# Fitting a minibinder to 2-oxoglutarate dehydrogenase E1

How can a small helical protein cover a surface that mixes lysine and arginine with exposed backbone and nonpolar side chains? Burying nonpolar atoms usually pays, but polar groups that lose water need new partners. This is the problem posed by a site on 2-oxoglutarate dehydrogenase E1 from Bacillales.

The target sequence, possibly a single domain: MKVLTMKQPWASLFALREAEYETRTWKTAYRGALAIHTSQKIDVKACRRKNVSELLGRHGYSEENLPAGQIIAVCTLVDCFKVIDHSESGAVLENGVIISGQELYLGDYRIGCYAWQVSGMEILKEPIPAKGRLGLWEYPL

The starting binder, 64 residues long: QSYFYGLTEEEQEELVKAILEDLEDLIEEYGEDAPEIRRYYYRIRNASPKEAIRIFEEFNEKYA

Computed backbone of the complex, before any changes:
Amino acid sequence: MKVLTMKQPWASLFALREAEYETRTWKTAYRGALAIHTSQKIDVKACRRKNVSELLGRHGYSEENLPAGQIIAVCTLVDCFKVIDHSESGAVLENGVIISGQELYLGDYRIGCYAWQVSGMEILKEPIPAKGRLGLWEYPL
Amino acid sequence: QSYFYGLTEEEQEELVKAILEDLEDLIEEYGEDAPEIRRYYYRIRNASPKEAIRIFEEFNEKYA
Repeated sequence: MKVLTMKQPWASLFALREAEYETRTWKTAYRGALAIHTSQKIDVKACRRKNVSELLGRHGYSEENLPAGQIIAVCTLVDCFKVIDHSESGAVLENGVIISGQELYLGDYRIGCYAWQVSGMEILKEPIPAKGRLGLWEYPL
Repeated sequence: QSYFYGLTEEEQEELVKAILEDLEDLIEEYGEDAPEIRRYYYRIRNASPKEAIRIFEEFNEKYA
């Protein structure tokens, strides 16, 4: 299965569907099963931002109990959309979707970045310890 | 597809900042095992915005 490594707290917020998209500076042609892996390090500064801390708290998370270095969820990668513009309503994706509010706050929507759309997110009952790698990497699941 | 297509100079500069932030995270996580990440980081940081984006496309073709 292809695996994407994400920095915390973004990996957990994505697995919990507080964000619908994962943002990257690169795209992929890959479509299909995708596992979400958390990096070893936690972005403590990000965890302490008021809106992020509040979202984590709703799910019983803080910088102290977030999973690290683990595969935490599986989903399906369904598309990648380029950020083509900013409007007063939010970031504009190439498929015409406008990103605003919490979604805009939880990602990097600079023009030229990509929003990765997933479906069928399932949080693993038993997370799998693993070392992360660059890009989309393989793990036998 | 080229990352710089249709971008203003200001948008290219902002995208390069995003790229450098991503590479800094990769260096922190993998820099000891993959020293080429630092070499790409400095090539990108020292280039014009258009050239930086092209160099990052090269990086992604090899390592993403």

Each variant is made from the best design so far, called the parent, and compared with it. All structures and changes in binding are computed, not measured.

## Along helices 1 and 3

Binder Leu15 rests on target Gly112, Glu28 pairs with target Lys41, and Tyr30 covers target Gly132, Arg133 and Leu134. Do L15A, E28D and Y30F together make a better binder?

No, the prediction is a far poorer one. Asp28 keeps the salt bridge and Phe30 the packing, but Ala15 only grazes target Ile111. Lost bulk at position 15 is a plausible cause, though it is not isolated.

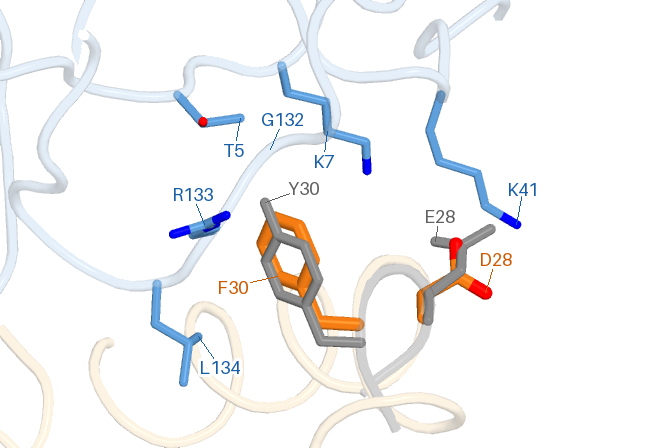
Y30F and E28D (old side chains gray, new orange) with target residues in blue, including Lys41, Arg133 and Leu134. Dashes in these pictures mark polar contacts in a single prediction; the description keeps to bonds found in a majority of the models.

In helix 3, binder Phe56 lies against target Thr25. Is F56Y a gain or a loss?

It is a predicted gain, and this variant becomes the parent. Tyr56 preserves the packing and adds a hydrogen bond to Thr25, probably suiting a target residue that is part polar and part nonpolar.

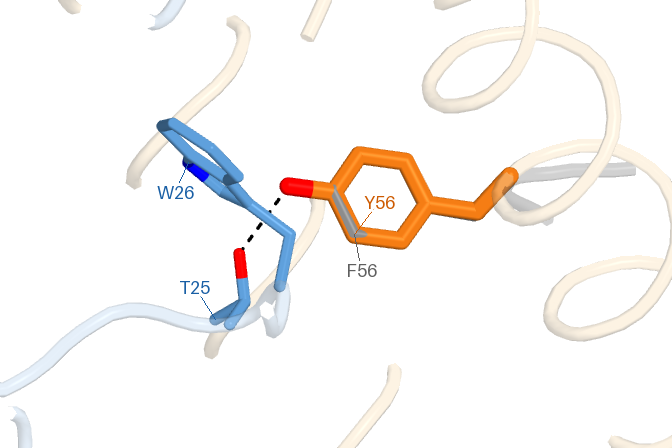
F56Y beside target Thr25 and Trp26.

## The N-terminal loop and helix 1

Binder Tyr5, in the opening loop, has no lasting target contact. Is Y5E worse at binding?

No, it is predicted to be equivalent, so Tyr5 stays. Glu5 merely brushes target Lys82, apparently too loosely for its charge to help, while binder Glu28 switches its salt bridge from target Lys41 to Lys7.

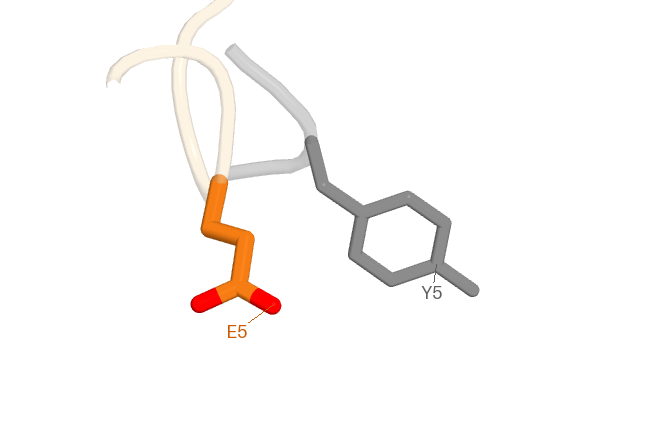
Y5E, with no target residue close enough to draw.

L15F replaces the helix 1 leucine that sits on target Gly112. How does it fare?

About equally in the model, so it is not kept. The ring spans target Thr25, Gly112 and Cys113, but broader contact alone brings no evident benefit.

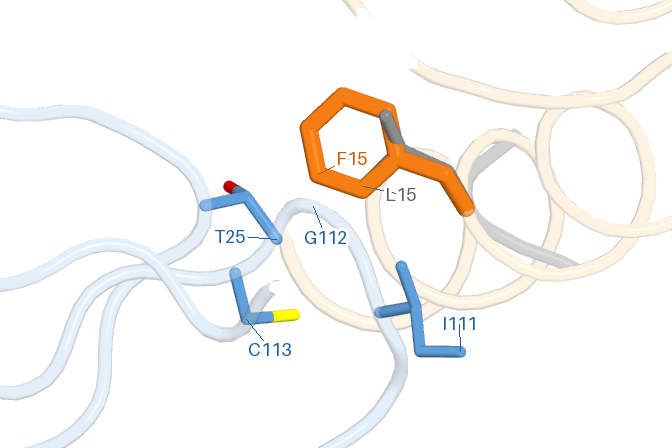
L15F with target Thr25, Ile111, Gly112 and Cys113.

One turn along, binder Ala18 touches target Arg110. Is the A18V version a better binder?

No, it is predicted to be poorer. Val18 reaches target Thr25 as well as Arg110, and binder Glu14 gains a salt bridge to that arginine. These contacts do not explain the loss.

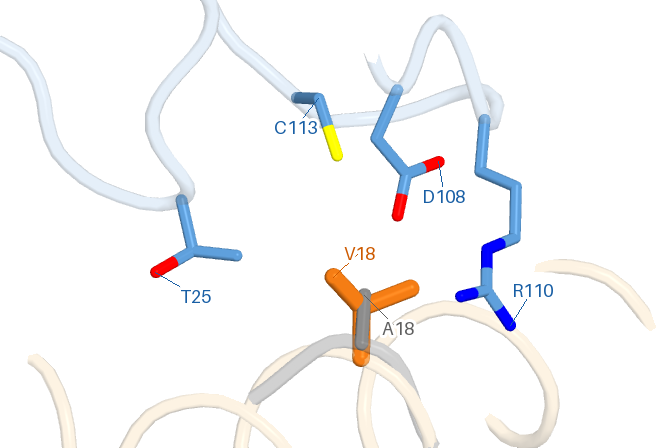
A18V among target Thr25, Asp108, Arg110 and Cys113.

## Around target Leu134 and Arg110

Binder Tyr30 covers target Gly132 through Leu134 and hydrogen-bonds to the Arg133 backbone. Is Y30F alone a gain or a loss?

Seemingly neither: the prediction is a wash, and Tyr30 stays. Phe30 loses the hydrogen bond but covers the same residues, suggesting that the hydroxyl adds little.

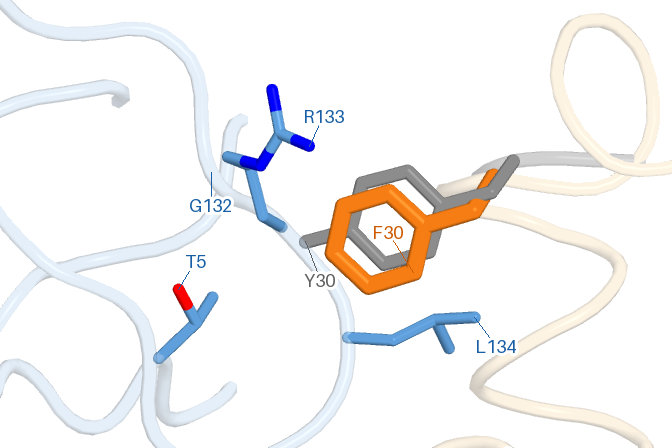
Y30F against target Gly132, Arg133 and Leu134.

Binder Glu21, in helix 1, forms a salt bridge with target Arg110 but sits near the like charge of target Asp108. Is E21Y worse at binding?

Yes, it is computed to be worse. Tyr21 only skims target Lys7 and Asp43. Although binder Glu14 now pairs with Arg110, losing the original bridge probably outweighs any relief from repulsion.

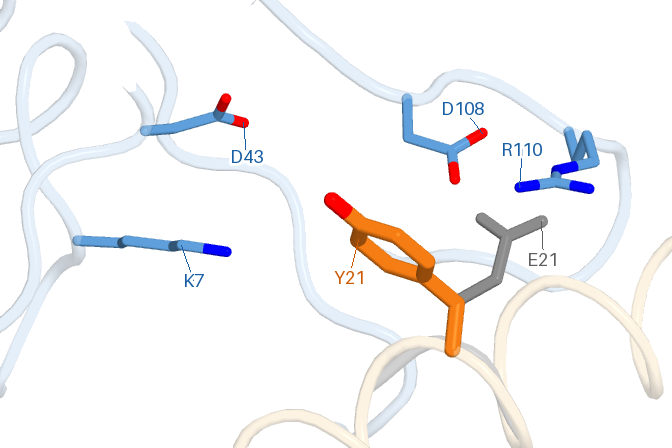
E21Y with target Lys7, Asp43, Asp108 and Arg110.

Late in helix 3, binder Tyr63 leans on target Leu134. How does Y63F fare?

Predicted binding is about equal, and the parent stands. Phe63 makes only glancing contact with target Leu134 and Gly135, so close packing here seems dispensable.

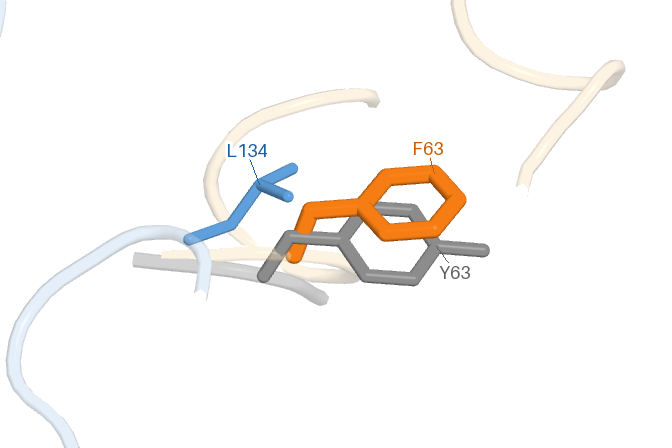
Y63F near target Leu134.

## Across target Gly112 and its surroundings

Binder Phe4 has no stable target contact, Leu15 meets target Gly112, and Glu28 pairs with target Lys41. Do F4A, L15F and E28D make a better binder?

Yes, by prediction, and all three pass into the new parent. Ala4 still lacks a steady partner, Phe15 spans target Thr25, Gly112 and Cys113, and Asp28 adds a backbone hydrogen bond to its Lys41 contacts. Binder Tyr3, Tyr5 and Leu7 gain contacts with target Trp26, Lys82 and Gly112, respectively. The loop may settle better, but no single mutation earns the credit, and L15F alone is neutral.

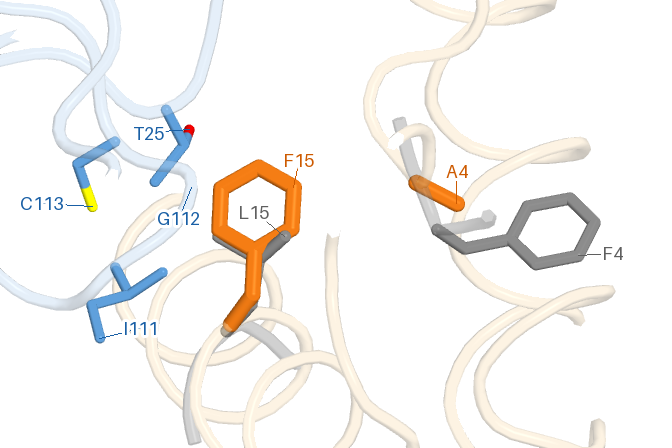
L15F and F4A with target Thr25, Ile111, Gly112 and Cys113.

Binder Tyr5 makes a backbone hydrogen bond to target Lys82, and Ala18 touches target Arg110. Is Y5A with A18I a gain or a loss?

Neither, the model suggests, so both are set aside. Ala5 keeps the bond, which needs no ring. Ile18 adds target Thr25 and Cys113, but binder Ile19 leaves Thr25 and Glu29 loses its bond to target Gln40. Gains and losses may cancel.

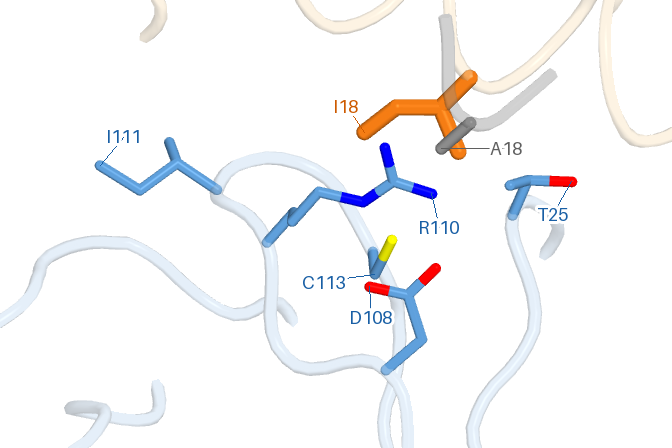
A18I with target Thr25, Arg110, Ile111 and Cys113.

Binder Leu7 contacts target Ile111 and Gly112, Phe15 covers target Thr25, Gly112 and Cys113, and Glu29 bonds to the target's Gln40 backbone. Is a variant with L7F, F15Y and E29Y worse?

Yes, predicted binding is far worse. Phe7 adds target Lys82 and Tyr15 hydrogen-bonds to the Thr25 backbone, but Tyr29 scarcely meets the target, and binder Tyr3 loses target Trp26, Lys27 and Lys82. The extra bulk may displace the loop, though the mutations cannot be judged separately.

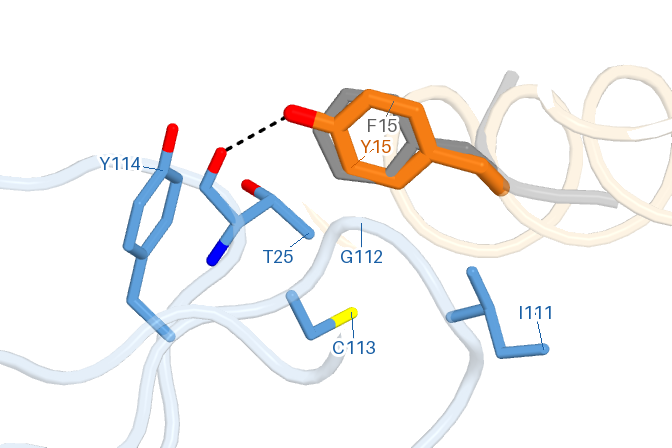
F15Y beside target Thr25 and Ile111 through Tyr114.

## The length of helix 1 and its flanks

Binder Tyr30 still lies over target Gly132 through Leu134, bonding to the Arg133 backbone. How does Y30F fare in this parent?

Again about equally in the prediction, and it is not adopted. The ring's packing persists, while binder Asp22 and Asp25 settle against target Thr25 and Lys7. The hydroxyl again looks optional.

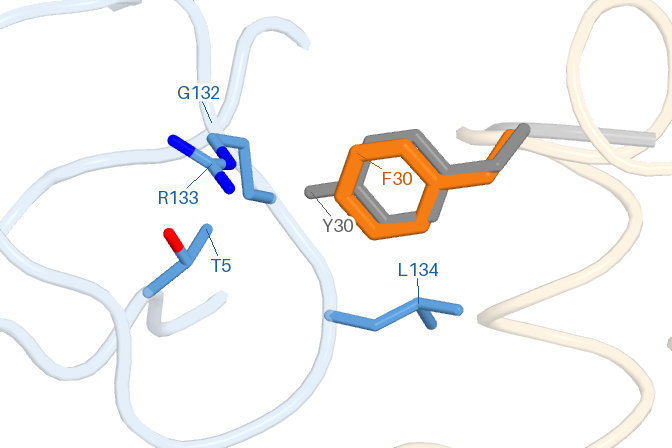
Y30F with target Thr5, Gly132, Arg133 and Leu134.

Binder Phe15 covers the target's Gly112 patch, Glu21 pairs with target Arg110, and Asn60 in helix 3 touches target Trp26. Do F15S, E21W and N60M make a better binder?

No, the variant is predicted to be far poorer and cannot be placed reliably on the target. Removing both a ring and a salt bridge may be responsible, but there are no dependable contacts to inspect.

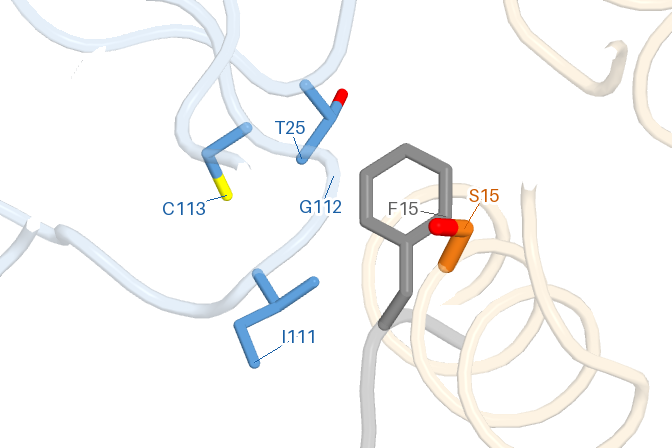
F15S with target Thr25, Ile111, Gly112 and Cys113.

Binder Ala18 rests against target Arg110, and Asp22 hydrogen-bonds to target Thr25. Is A18V with D22S a gain or a loss?

It is a computed gain, and both mutations enter the parent. Val18 stays on Arg110, and Ser22 both bonds to and nestles against Thr25, although a few contacts elsewhere disappear, including binder Asp33's salt bridge to target Lys131. Since A18V alone hurts an earlier parent, small, neutral serine may accommodate valine or cost less to bury than aspartate. D22S is not tested alone.

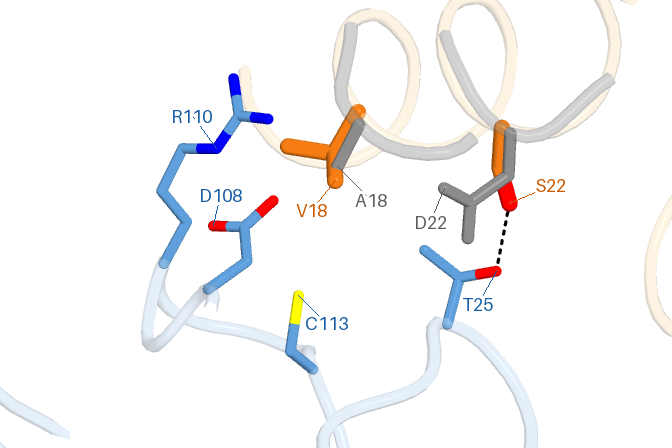
A18V and D22S with target Thr25, Asp108, Arg110 and Cys113.

Binder Phe15, Ser22 and Tyr56 all touch target Thr25, the latter two with hydrogen bonds. How does the combination of F15Y, S22P and Y56D fare?

Far worse in the prediction, with no trustworthy bound arrangement. Proline may disrupt helix 1, and aspartate cannot replace the packing of an aromatic ring, but their shares are unknown.

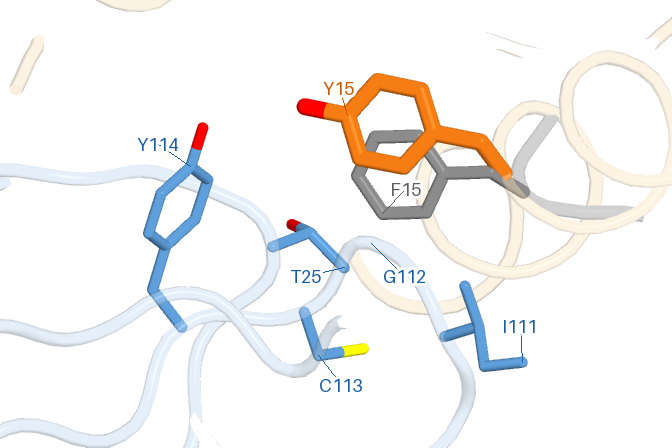
F15Y, overlaid on the parent's pose, with target Thr25 and Ile111 through Tyr114.

Binder Tyr3 contacts target Trp26, Lys27, Lys82 and Tyr114, Ile19 grazes target Thr25, and Asp28 pairs with target Lys41. Is a variant with Y3Q, I19P and D28I worse?

Yes, it is expected to bind far worse, and its position on the target is uncertain. Lost loop packing, a mid-helix proline and a missing charge could each contribute.

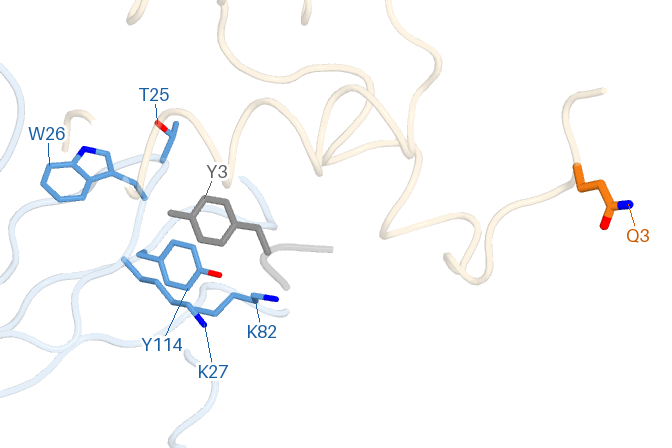
Y3Q, overlaid on the parent's pose, with target Trp26, Lys27, Lys82 and Tyr114.

Binder Phe15 covers the target's Gly112 patch, Val18 meets target Arg110, and Asp25 pairs with target Lys7. Do F15E, V18Q and D25Q make a better binder?

No, the model finds it far poorer and settles on no convincing complex. Making two nonpolar contacts polar while neutralizing an acid plausibly removes too much of the interface.

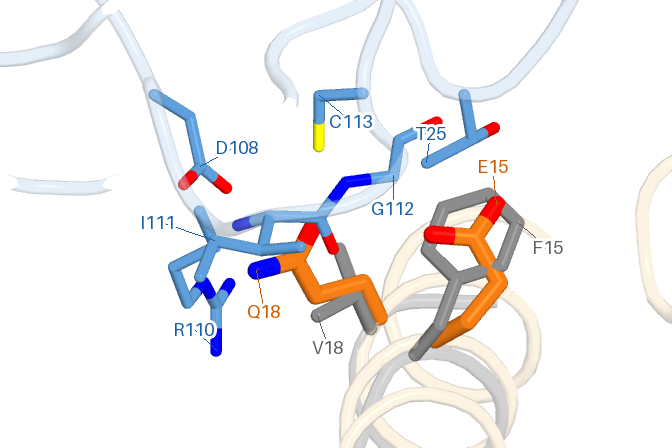
F15E and V18Q, overlaid on the parent's pose, with target Thr25, Arg110, Gly112 and Cys113.

## The whole interface

The best design carries F4A, L15F, A18V, D22S, E28D and F56Y. It is predicted to bind far better than the starting binder, with a confidently modelled interface.

Its sequence: QSYAYGLTEEEQEEFVKVILESLEDLIDEYGEDAPEIRRYYYRIRNASPKEAIRIYEEFNEKYA

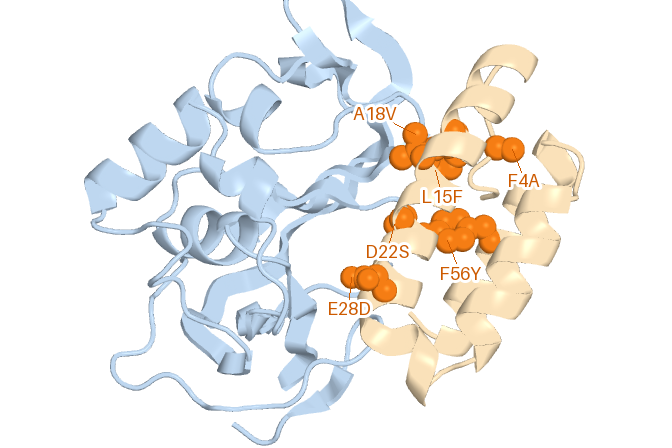
The final complex, with the target pale blue, the binder pale orange and side chains that differ from the start as orange spheres.

The predictions favor surrounding target Thr25 with packing and neutral hydrogen bonds, here from binder Phe15, Ser22 and Tyr56. Only Tyr56 shows a benefit in isolation. Leucine matches phenylalanine at position 15 in a direct comparison, and Val18 is favored only in company with Ser22.

Around this center, the favored binder places acids at positions 21, 25 and 28, opposite target Arg110, Lys7 and Lys41. Its Tyr3 lies against target Trp26, Lys27 and Tyr114, while Leu26, Ile37 and either tyrosine or phenylalanine at position 30 cover target Leu134.

The predictions argue against trading binder Glu21 for an aromatic residue. With less certainty, because these mutations come in groups, they also disfavor small or polar residues at position 15, several bulkier rings at once, and proline within helix 1.